The starting design was a 63-residue minibinder that laid two helices against a largely helical face of its target, an HPt domain-containing protein from Planctomycetaceae.

Target sequence: MTNSISTENAGTWRLIEPEKVLDMAVNDVEFLTELIDLFSALAPEQIQEIQHAIDSYDAELLSGVAHAFKGMVGNYTQAGPYPLLQSLENDGKSAELEGCRVKFNSLEREVAELLTELETLKTQVSQSL

Starting design: SEEFKKKVRALAYIIAGLSYSIGSRAEKGDDEMLKELVRLLGKAQRILARVVEEDIEERRRAQ

Predicted structure:
Amino acid sequence: MTNSISTENAGTWRLIEPEKVLDMAVNDVEFLTELIDLFSALAPEQIQEIQHAIDSYDAELLSGVAHAFKGMVGNYTQAGPYPLLQSLENDGKSAELEGCRVKFNSLEREVAELLTELETLKTQVSQSL
Amino acid sequence: SEEFKKKVRALAYIIAGLSYSIGSRAEKGDDEMLKELVRLLGKAQRILARVVEEDIEERRRAQ
């Protein structure tokens, strides 16, 4: 008998690995749900701050917000939005903001994908128990 | 153990991220989100304490 939480019924996971995300939350489903809800609430604000930093040519702000958001994302994935945020952080550190607009557009799409995968996982862990 | 190190690293990143968000929002005066951040920070800290205590107990039993 398969124990409690099943991810075998999920579609293909591109960004997260459900077992690793559950391990990160120490297999505490309530804690995982609260972390996902918080990330979903904060992510749009973090994205808007990155956009503001790019629009204002504020390299120091860009580096700081990209670094902080990268840390939040890194709890869930090292793909998709993570390398984009690393690149944006580096752009801020070097004060070379050319090309940030293209990276930002990609970041928005990758964060939307990550949010979708996290919502799917949250639903699955709730249904398994 | 490697499992223990992974759990501690993950919780440390979560706690650092929550602490950064709390500092930022405290400067902006956003009370609603700040309360939730503080609550989750407290929960993350209690879980970390439990993980550490379980590792200490595991090491005692192995010796």

Every structure and binding change described here was computed, and none was measured in the lab.

On the binder's first helix, A10, L11, I14 and L18 covered a hydrophobic patch formed by target M24, F31, L35 and L38. Farther along, binder Y20 rested on target A68, while binder R25 formed a salt bridge with target E45, and binder K28 with target E45 and E49. From the second helix, L37, L40, A44 and I47 packed along target V26, F31, E34 and L38. Binder R39 paired with target E34, and binder K43 lay across target F31 while pairing with E30 and E34. This design served as the current lead until a mutant outranked it.

The first mutant carried A62K, and predicted affinity held. Position 62, at the end of the binder's second helix, made no lasting contact with the target as either alanine or lysine, so the added charge had no evident partner. The edit was not kept.

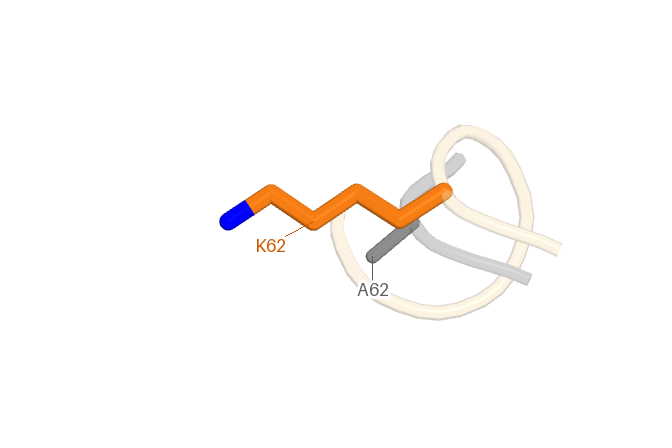
A62K, with the old side chain in gray and the new one in orange; target residues, blue in close-ups, are too distant to be drawn here. Each close-up shows one of several predicted models, with close polar atoms joined by dashes; some don't hold up in repeat predictions, and the text doesn't count them.

The Y13H, I14L and R25H mutant looked, in prediction, like neither a better nor a worse binder than the current lead. On the first helix, H13 grazed target N75 as the tyrosine had. Binder L14 kept target L35 but exchanged M24 for F31, and binder H25 replaced the salt bridge to target E45 with a hydrogen bond. Binder A44 also lost contact with target F31. These seemed to be roughly even trades, and none was kept.

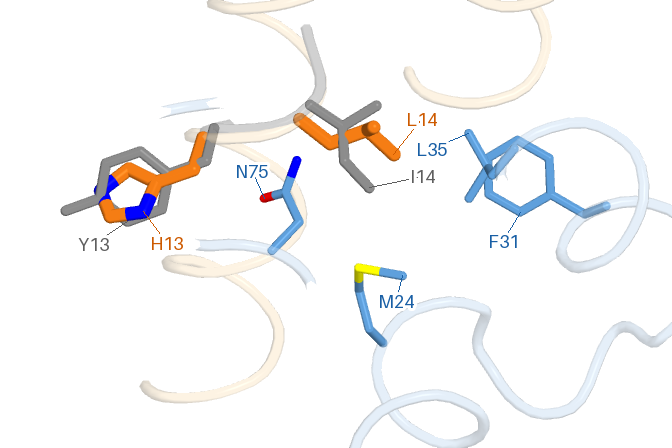
I14L and Y13H, with target M24, F31, L35 and N75.

With A10L, predicted binding deteriorated relative to the current lead. The alanine, on the first helix, had sat against target M24, and the leucine mutant could not be placed reliably on the target. The space probably suited only a short side chain, and the alanine stayed.

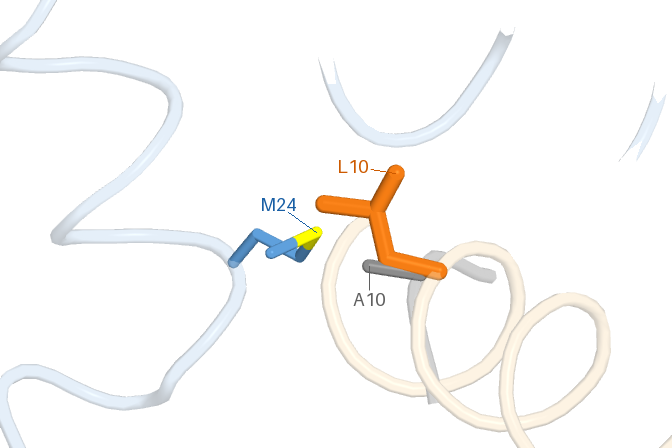
A10L, with target M24.

R50N made computed binding no different. Neither arginine nor asparagine at this second-helix position engaged the target consistently, so removing the charge apparently cost nothing. The lead was unchanged.

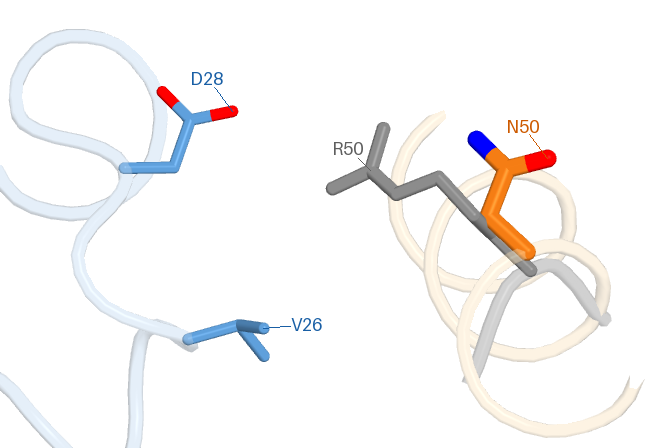
R50N, with target V26 and D28.

Against the current lead, the K7V, L40W and A44V mutant was predicted to be weaker. Binder K7 had only brushed target V26, but on the second helix L40 had packed against target E34 and L38, and A44 against target F31. The mutant had no dependable binding geometry. A bulky tryptophan or a branched valine may have crowded that face, though no single edit could be blamed. All three were dropped.

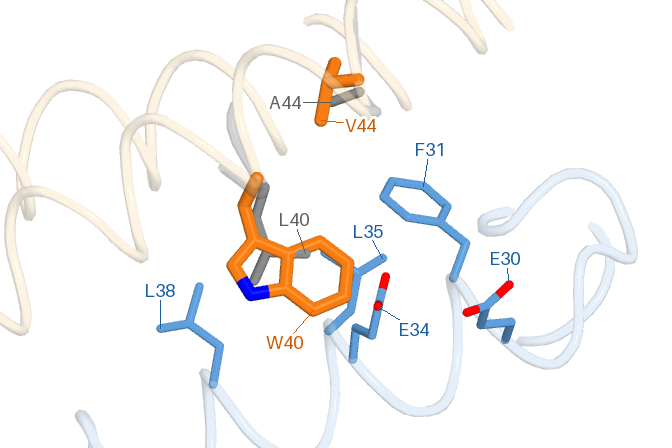
L40W and A44V, with the mutant laid onto the earlier design's pose beside target E30, F31, E34, L35 and L38.

After M33L, expected affinity held. The methionine, on the second helix, had skimmed target L38, A41 and L42. Leucine settled more firmly against A41 and L42, and binder L40 picked up target L35, but the closer packing brought no clear advantage and the edit was not adopted.

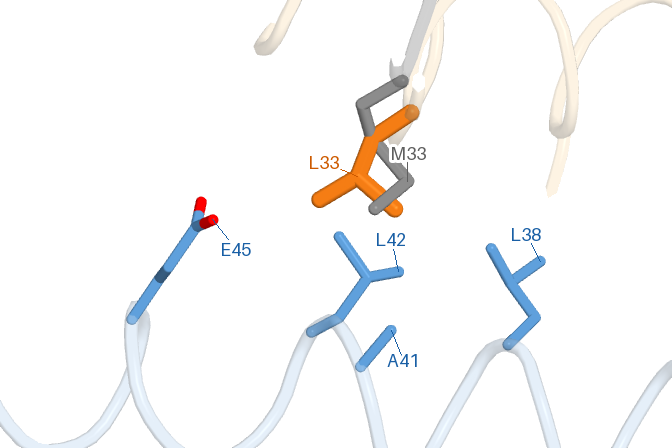
M33L, with target L38, A41, L42 and E45.

The S19E mutant was modelled as neither a better nor a worse binder than the current lead. Neither serine nor glutamate at this first-helix position held any contact with the target. Binder L11 gained packing against target V26 without changing the outcome, and the serine stayed.

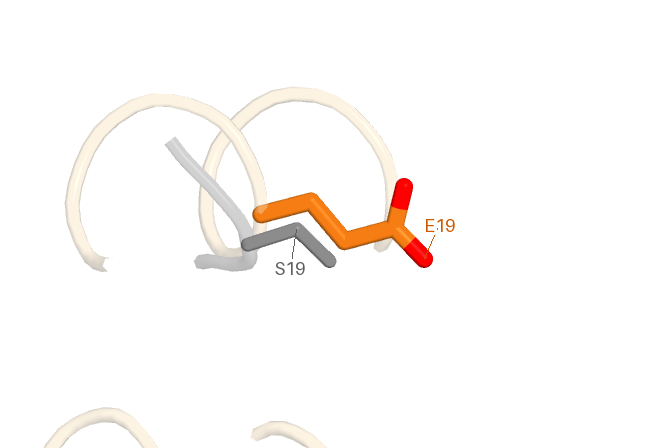
S19E, with no target residue close enough to be drawn.

With R25E, predicted binding held steady against the current lead. The edit removed the first helix's arginine salt bridge to target E45 and put a negative charge beside that glutamate. Such a reversal would usually be unfavorable, so this pair probably contributed little, perhaps because water screened it. The lead kept its arginine.

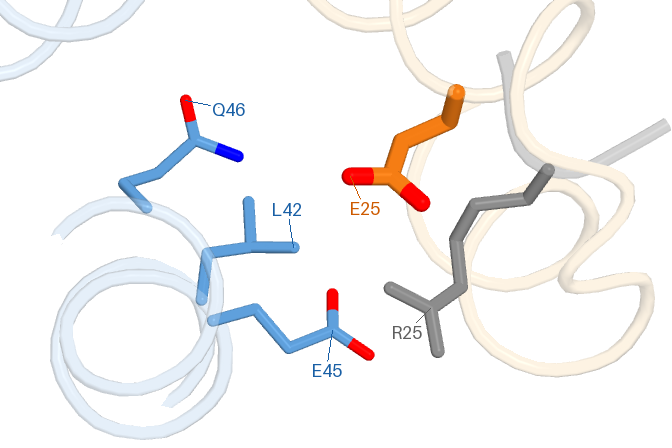
R25E, with target L42, E45 and Q46.

R50K made no difference to predicted binding. Lysine preserved the charge that asparagine had removed, but it too found no lasting partner on the target. Binder position 50 appeared indifferent among these residues, and the edit was set aside.

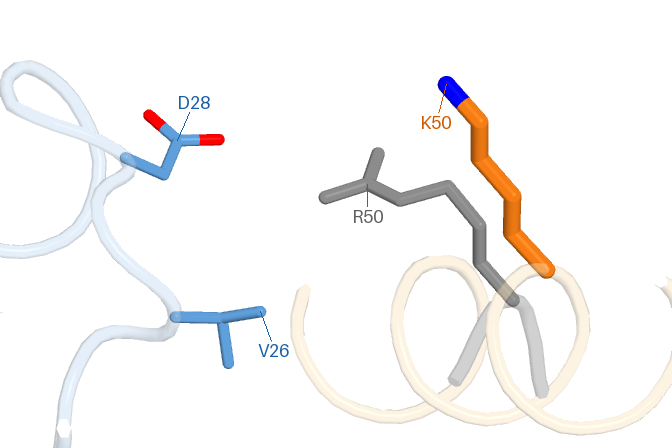
R50K, with target V26 and D28.

Compared with the current lead, K28H was computed to bind more weakly. The lysine, near the end of the first helix, had formed salt bridges with target E45 and E49, and the histidine mutant gave no trustworthy placement. Histidine is shorter and mostly uncharged, but there were no new contacts from which to establish a cause. The edit was dropped.

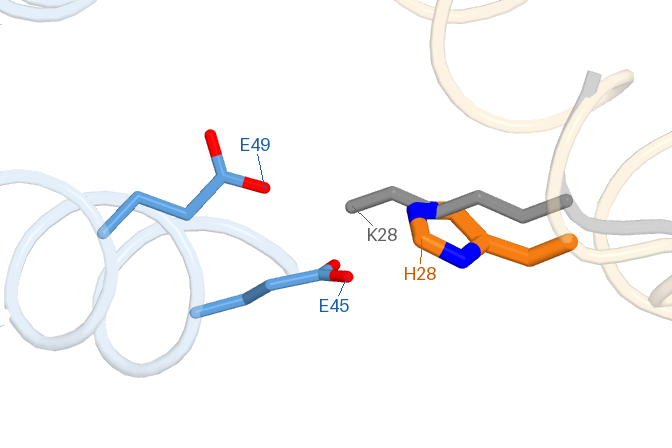
K28H, with the mutant laid onto the earlier design's pose beside target E45 and E49.

With Y13I, R25V and K28E together, predicted affinity held. Binder I13 remained at the fringe of target N75, and binder V25 gave up the bridge to target E45 for a faint touch on L42. Binder E28 sat close to the like charges of target E45 and E49. Elsewhere, binder L11 gained target V26 and binder L40 gained target L35, which may have compensated. A positive charge at position 28 was dispensable in this setting, so lost salt bridges alone did not readily explain K28H. None of the edits was kept.

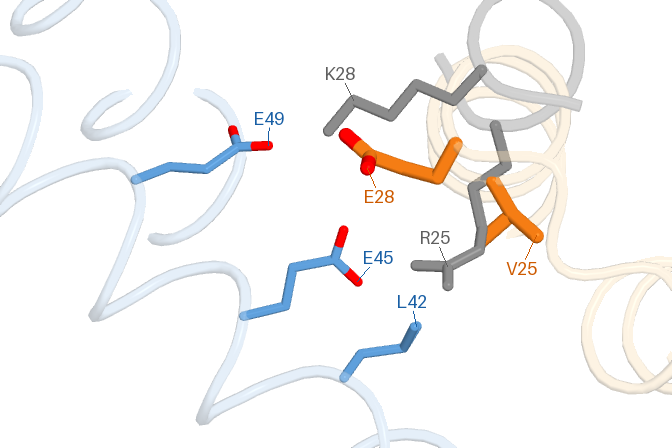
K28E and R25V, with target L42, E45 and E49.

The G17Q mutant looked like a better binder than the current lead in the prediction. Glycine had made no steady contact from the middle of the first helix. Glutamine reached across to form hydrogen bonds with the backbone of target G71 and with target N75, while binder L11 gained target V26 and binder I14 gained target F31. Its length and amide group probably suited these polar groups beside the hydrophobic patch. This mutant became the current lead.

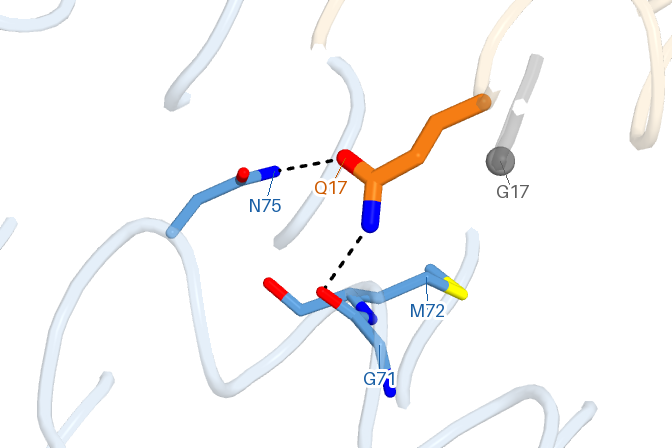
G17Q, with target G71, M72 and N75.

With L40H, modelled binding held steady against the current lead. Leucine had packed against target E34 and L38 from the second helix, whereas histidine lay against target A41 and the binder took a different pose. The tie therefore did not show that a polar ring fitted the leucine's original site. The leucine was retained.

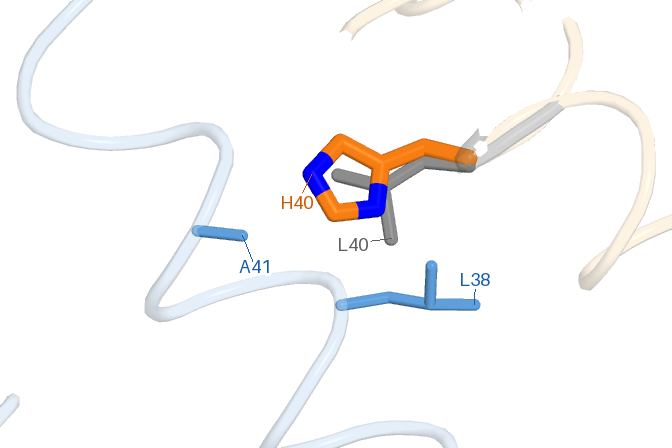
L40H, with the old binder laid onto the new pose beside target L38 and A41.

S21Y made predicted binding much stronger. The small serine on the first helix had not engaged the target in any sustained way. Tyrosine packed against target Q46, A68 and M72, and formed hydrogen bonds with Q46 and the backbone of A68. It appeared to fill unused space between target helices, although this mutant alone could not separate packing from hydrogen bonding. It became the current lead, carrying G17Q and S21Y.

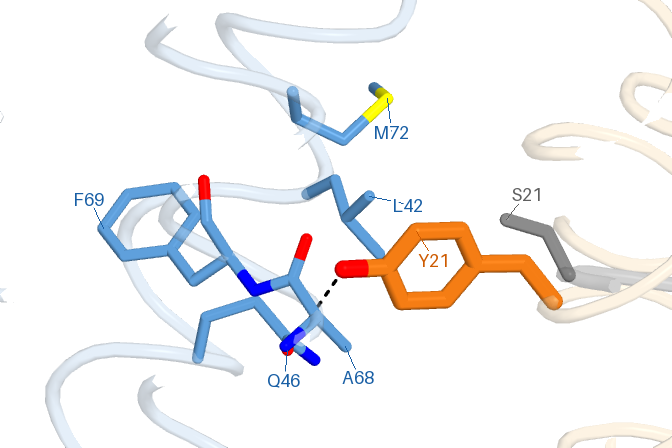
S21Y, with target L42, Q46, A68, F69 and M72.

Against the current lead, the A10S, Y13R and S24R mutant was predicted to be stronger. On the first helix, S10 stayed small and replaced alanine's packing on target M24 with a hydrogen bond to its backbone. Binder R13 only grazed target N75, where tyrosine had grazed G71 and N75. Binder R24 formed a salt bridge with target E49 from a previously unengaged position, and binder K6 gained one with target D23. In exchange, binder K28 lost target E49 and binder Y21 lost its hydrogen bond to target Q46. The new polar contacts plausibly explained the gain, but no edit was isolated. All three were carried into the current lead.

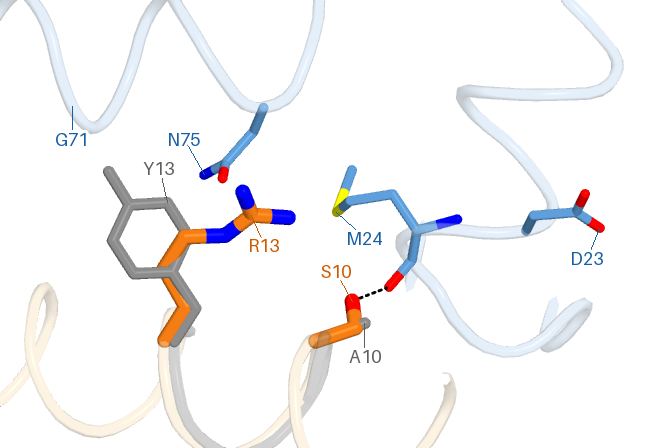
A10S and Y13R, with target D23, M24, G71 and N75.

Following Y21L, computed affinity held. In the current lead, the tyrosine packed against target L42, Q46 and M72, and leucine kept only M72. Binder K28 regained target E49, while binder Q17 lost its packing on target M72. The result suggested that hydrophobic bulk reaching M72 mattered more than an aromatic ring. The tyrosine stayed.

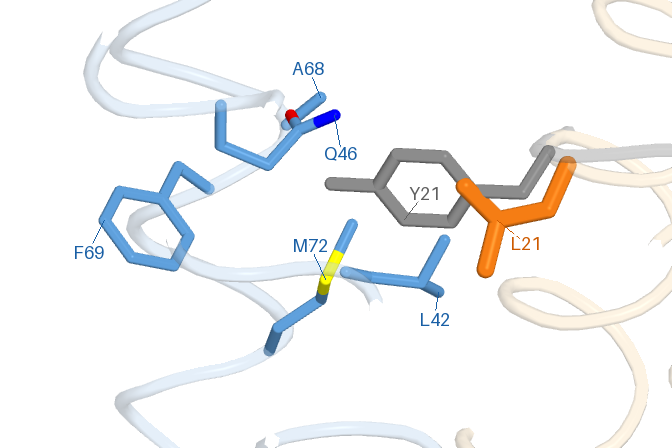
Y21L, with target L42, Q46, A68, F69 and M72.

The K43E mutant was predicted to be a far worse binder than the current lead. From the second helix, the lysine had paired its charge with target E30 and E34 and laid its carbon chain against F31 and E34. With glutamate, no reliable complex emerged. Repulsion from the target's acids, together with the lost salt bridges and packing, was the likely cause. The edit was rejected.

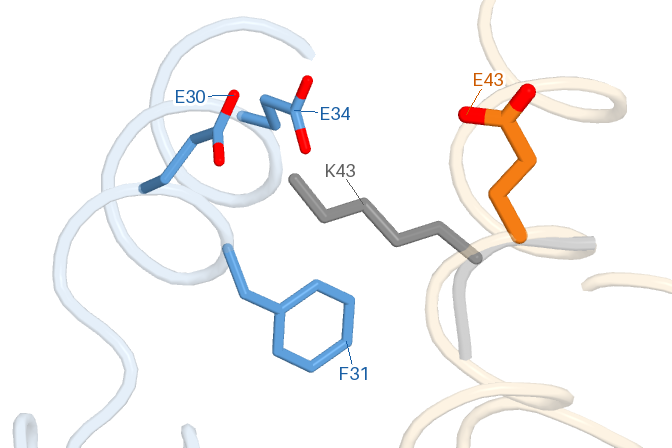
K43E, with the mutant laid onto the earlier design's pose beside target E30, F31 and E34.

With R13S, I14Y and I47L, expected binding deteriorated relative to the current lead. Binder position 13 still only brushed target N75, and binder L47 kept isoleucine's contact with target F31. Binder Y14 retained target M24, F31 and L35 and added N75. Binder Y21 recovered its hydrogen bond to target Q46, but binder S10 lost its bond to the target M24 backbone and binder K43 lost its packing on target E34. The larger ring at position 14 may have shifted the fit, though the three edits could not be separated. None was kept.

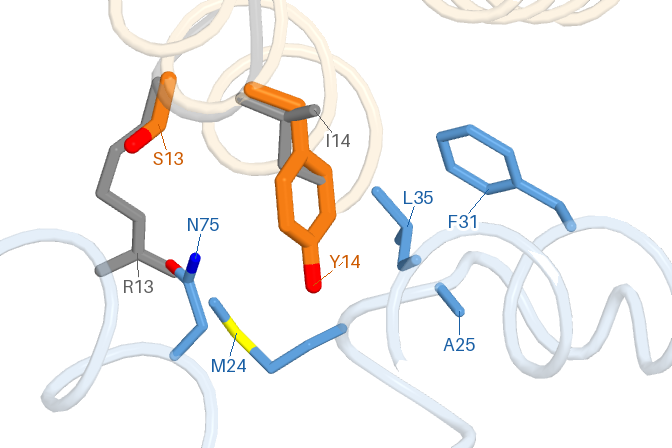
I14Y and R13S, with target M24, A25, F31, L35 and N75.

Y21F made predicted binding no different. Phenylalanine preserved the packing against target L42, Q46 and M72, although binder Q17 lost its own contact with M72. As with leucine, the tyrosine hydroxyl appeared unnecessary. The edit was not adopted.

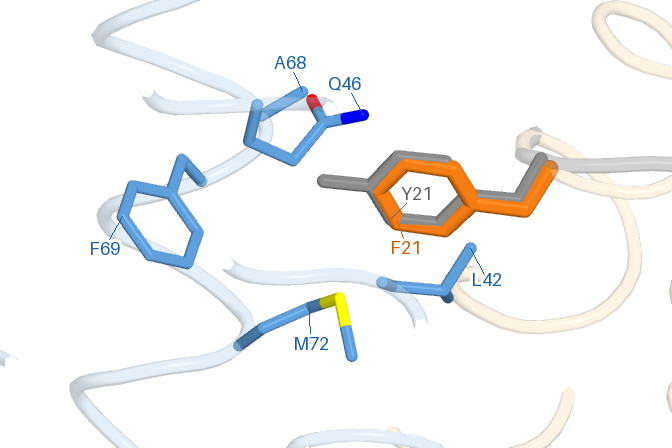
Y21F, with target L42, Q46, A68, F69 and M72.

The best design overall carried A10S, Y13R, G17Q, S21Y and S24R. It was predicted to bind far better than the starting design, and its interface was modelled with confidence.

Final design: SEEFKKKVRSLARIIAQLSYYIGRRAEKGDDEMLKELVRLLGKAQRILARVVEEDIEERRRAQ

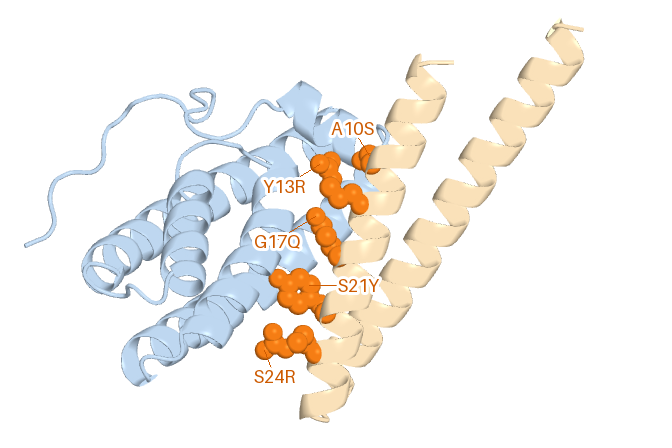
The whole final complex, with the target in pale blue, the binder in pale orange and the side chains that differ from the start as orange spheres.

The predictions favored a binder that covered the target's hydrophobic patch at M24, V26, F31, L35 and L38 with aliphatic side chains, here L11, I14, L37, L40, A44 and I47, and extended toward target M72 and N75. That extension called for a sizeable hydrophobic residue at binder position 21, where tyrosine, phenylalanine and leucine ranked alike, and a hydrogen-bonding glutamine at position 17. Binder position 10 suited a small residue, alanine or serine, beside target M24.

Among the charges, the clearest preference was for lysine at binder position 43, facing target E30 and E34. Binder K6, R24 and R39 also met target acids, at D23, E49 and E34 respectively, but their separate value was untested. Binder positions 13, 19, 25, 33, 50 and 62 tolerated substitution. The predictions argued above all against an acid at binder position 43, and also against leucine at 10, histidine at 28, and the combinations that added bulk at 14 or at 40 and 44, around target F31.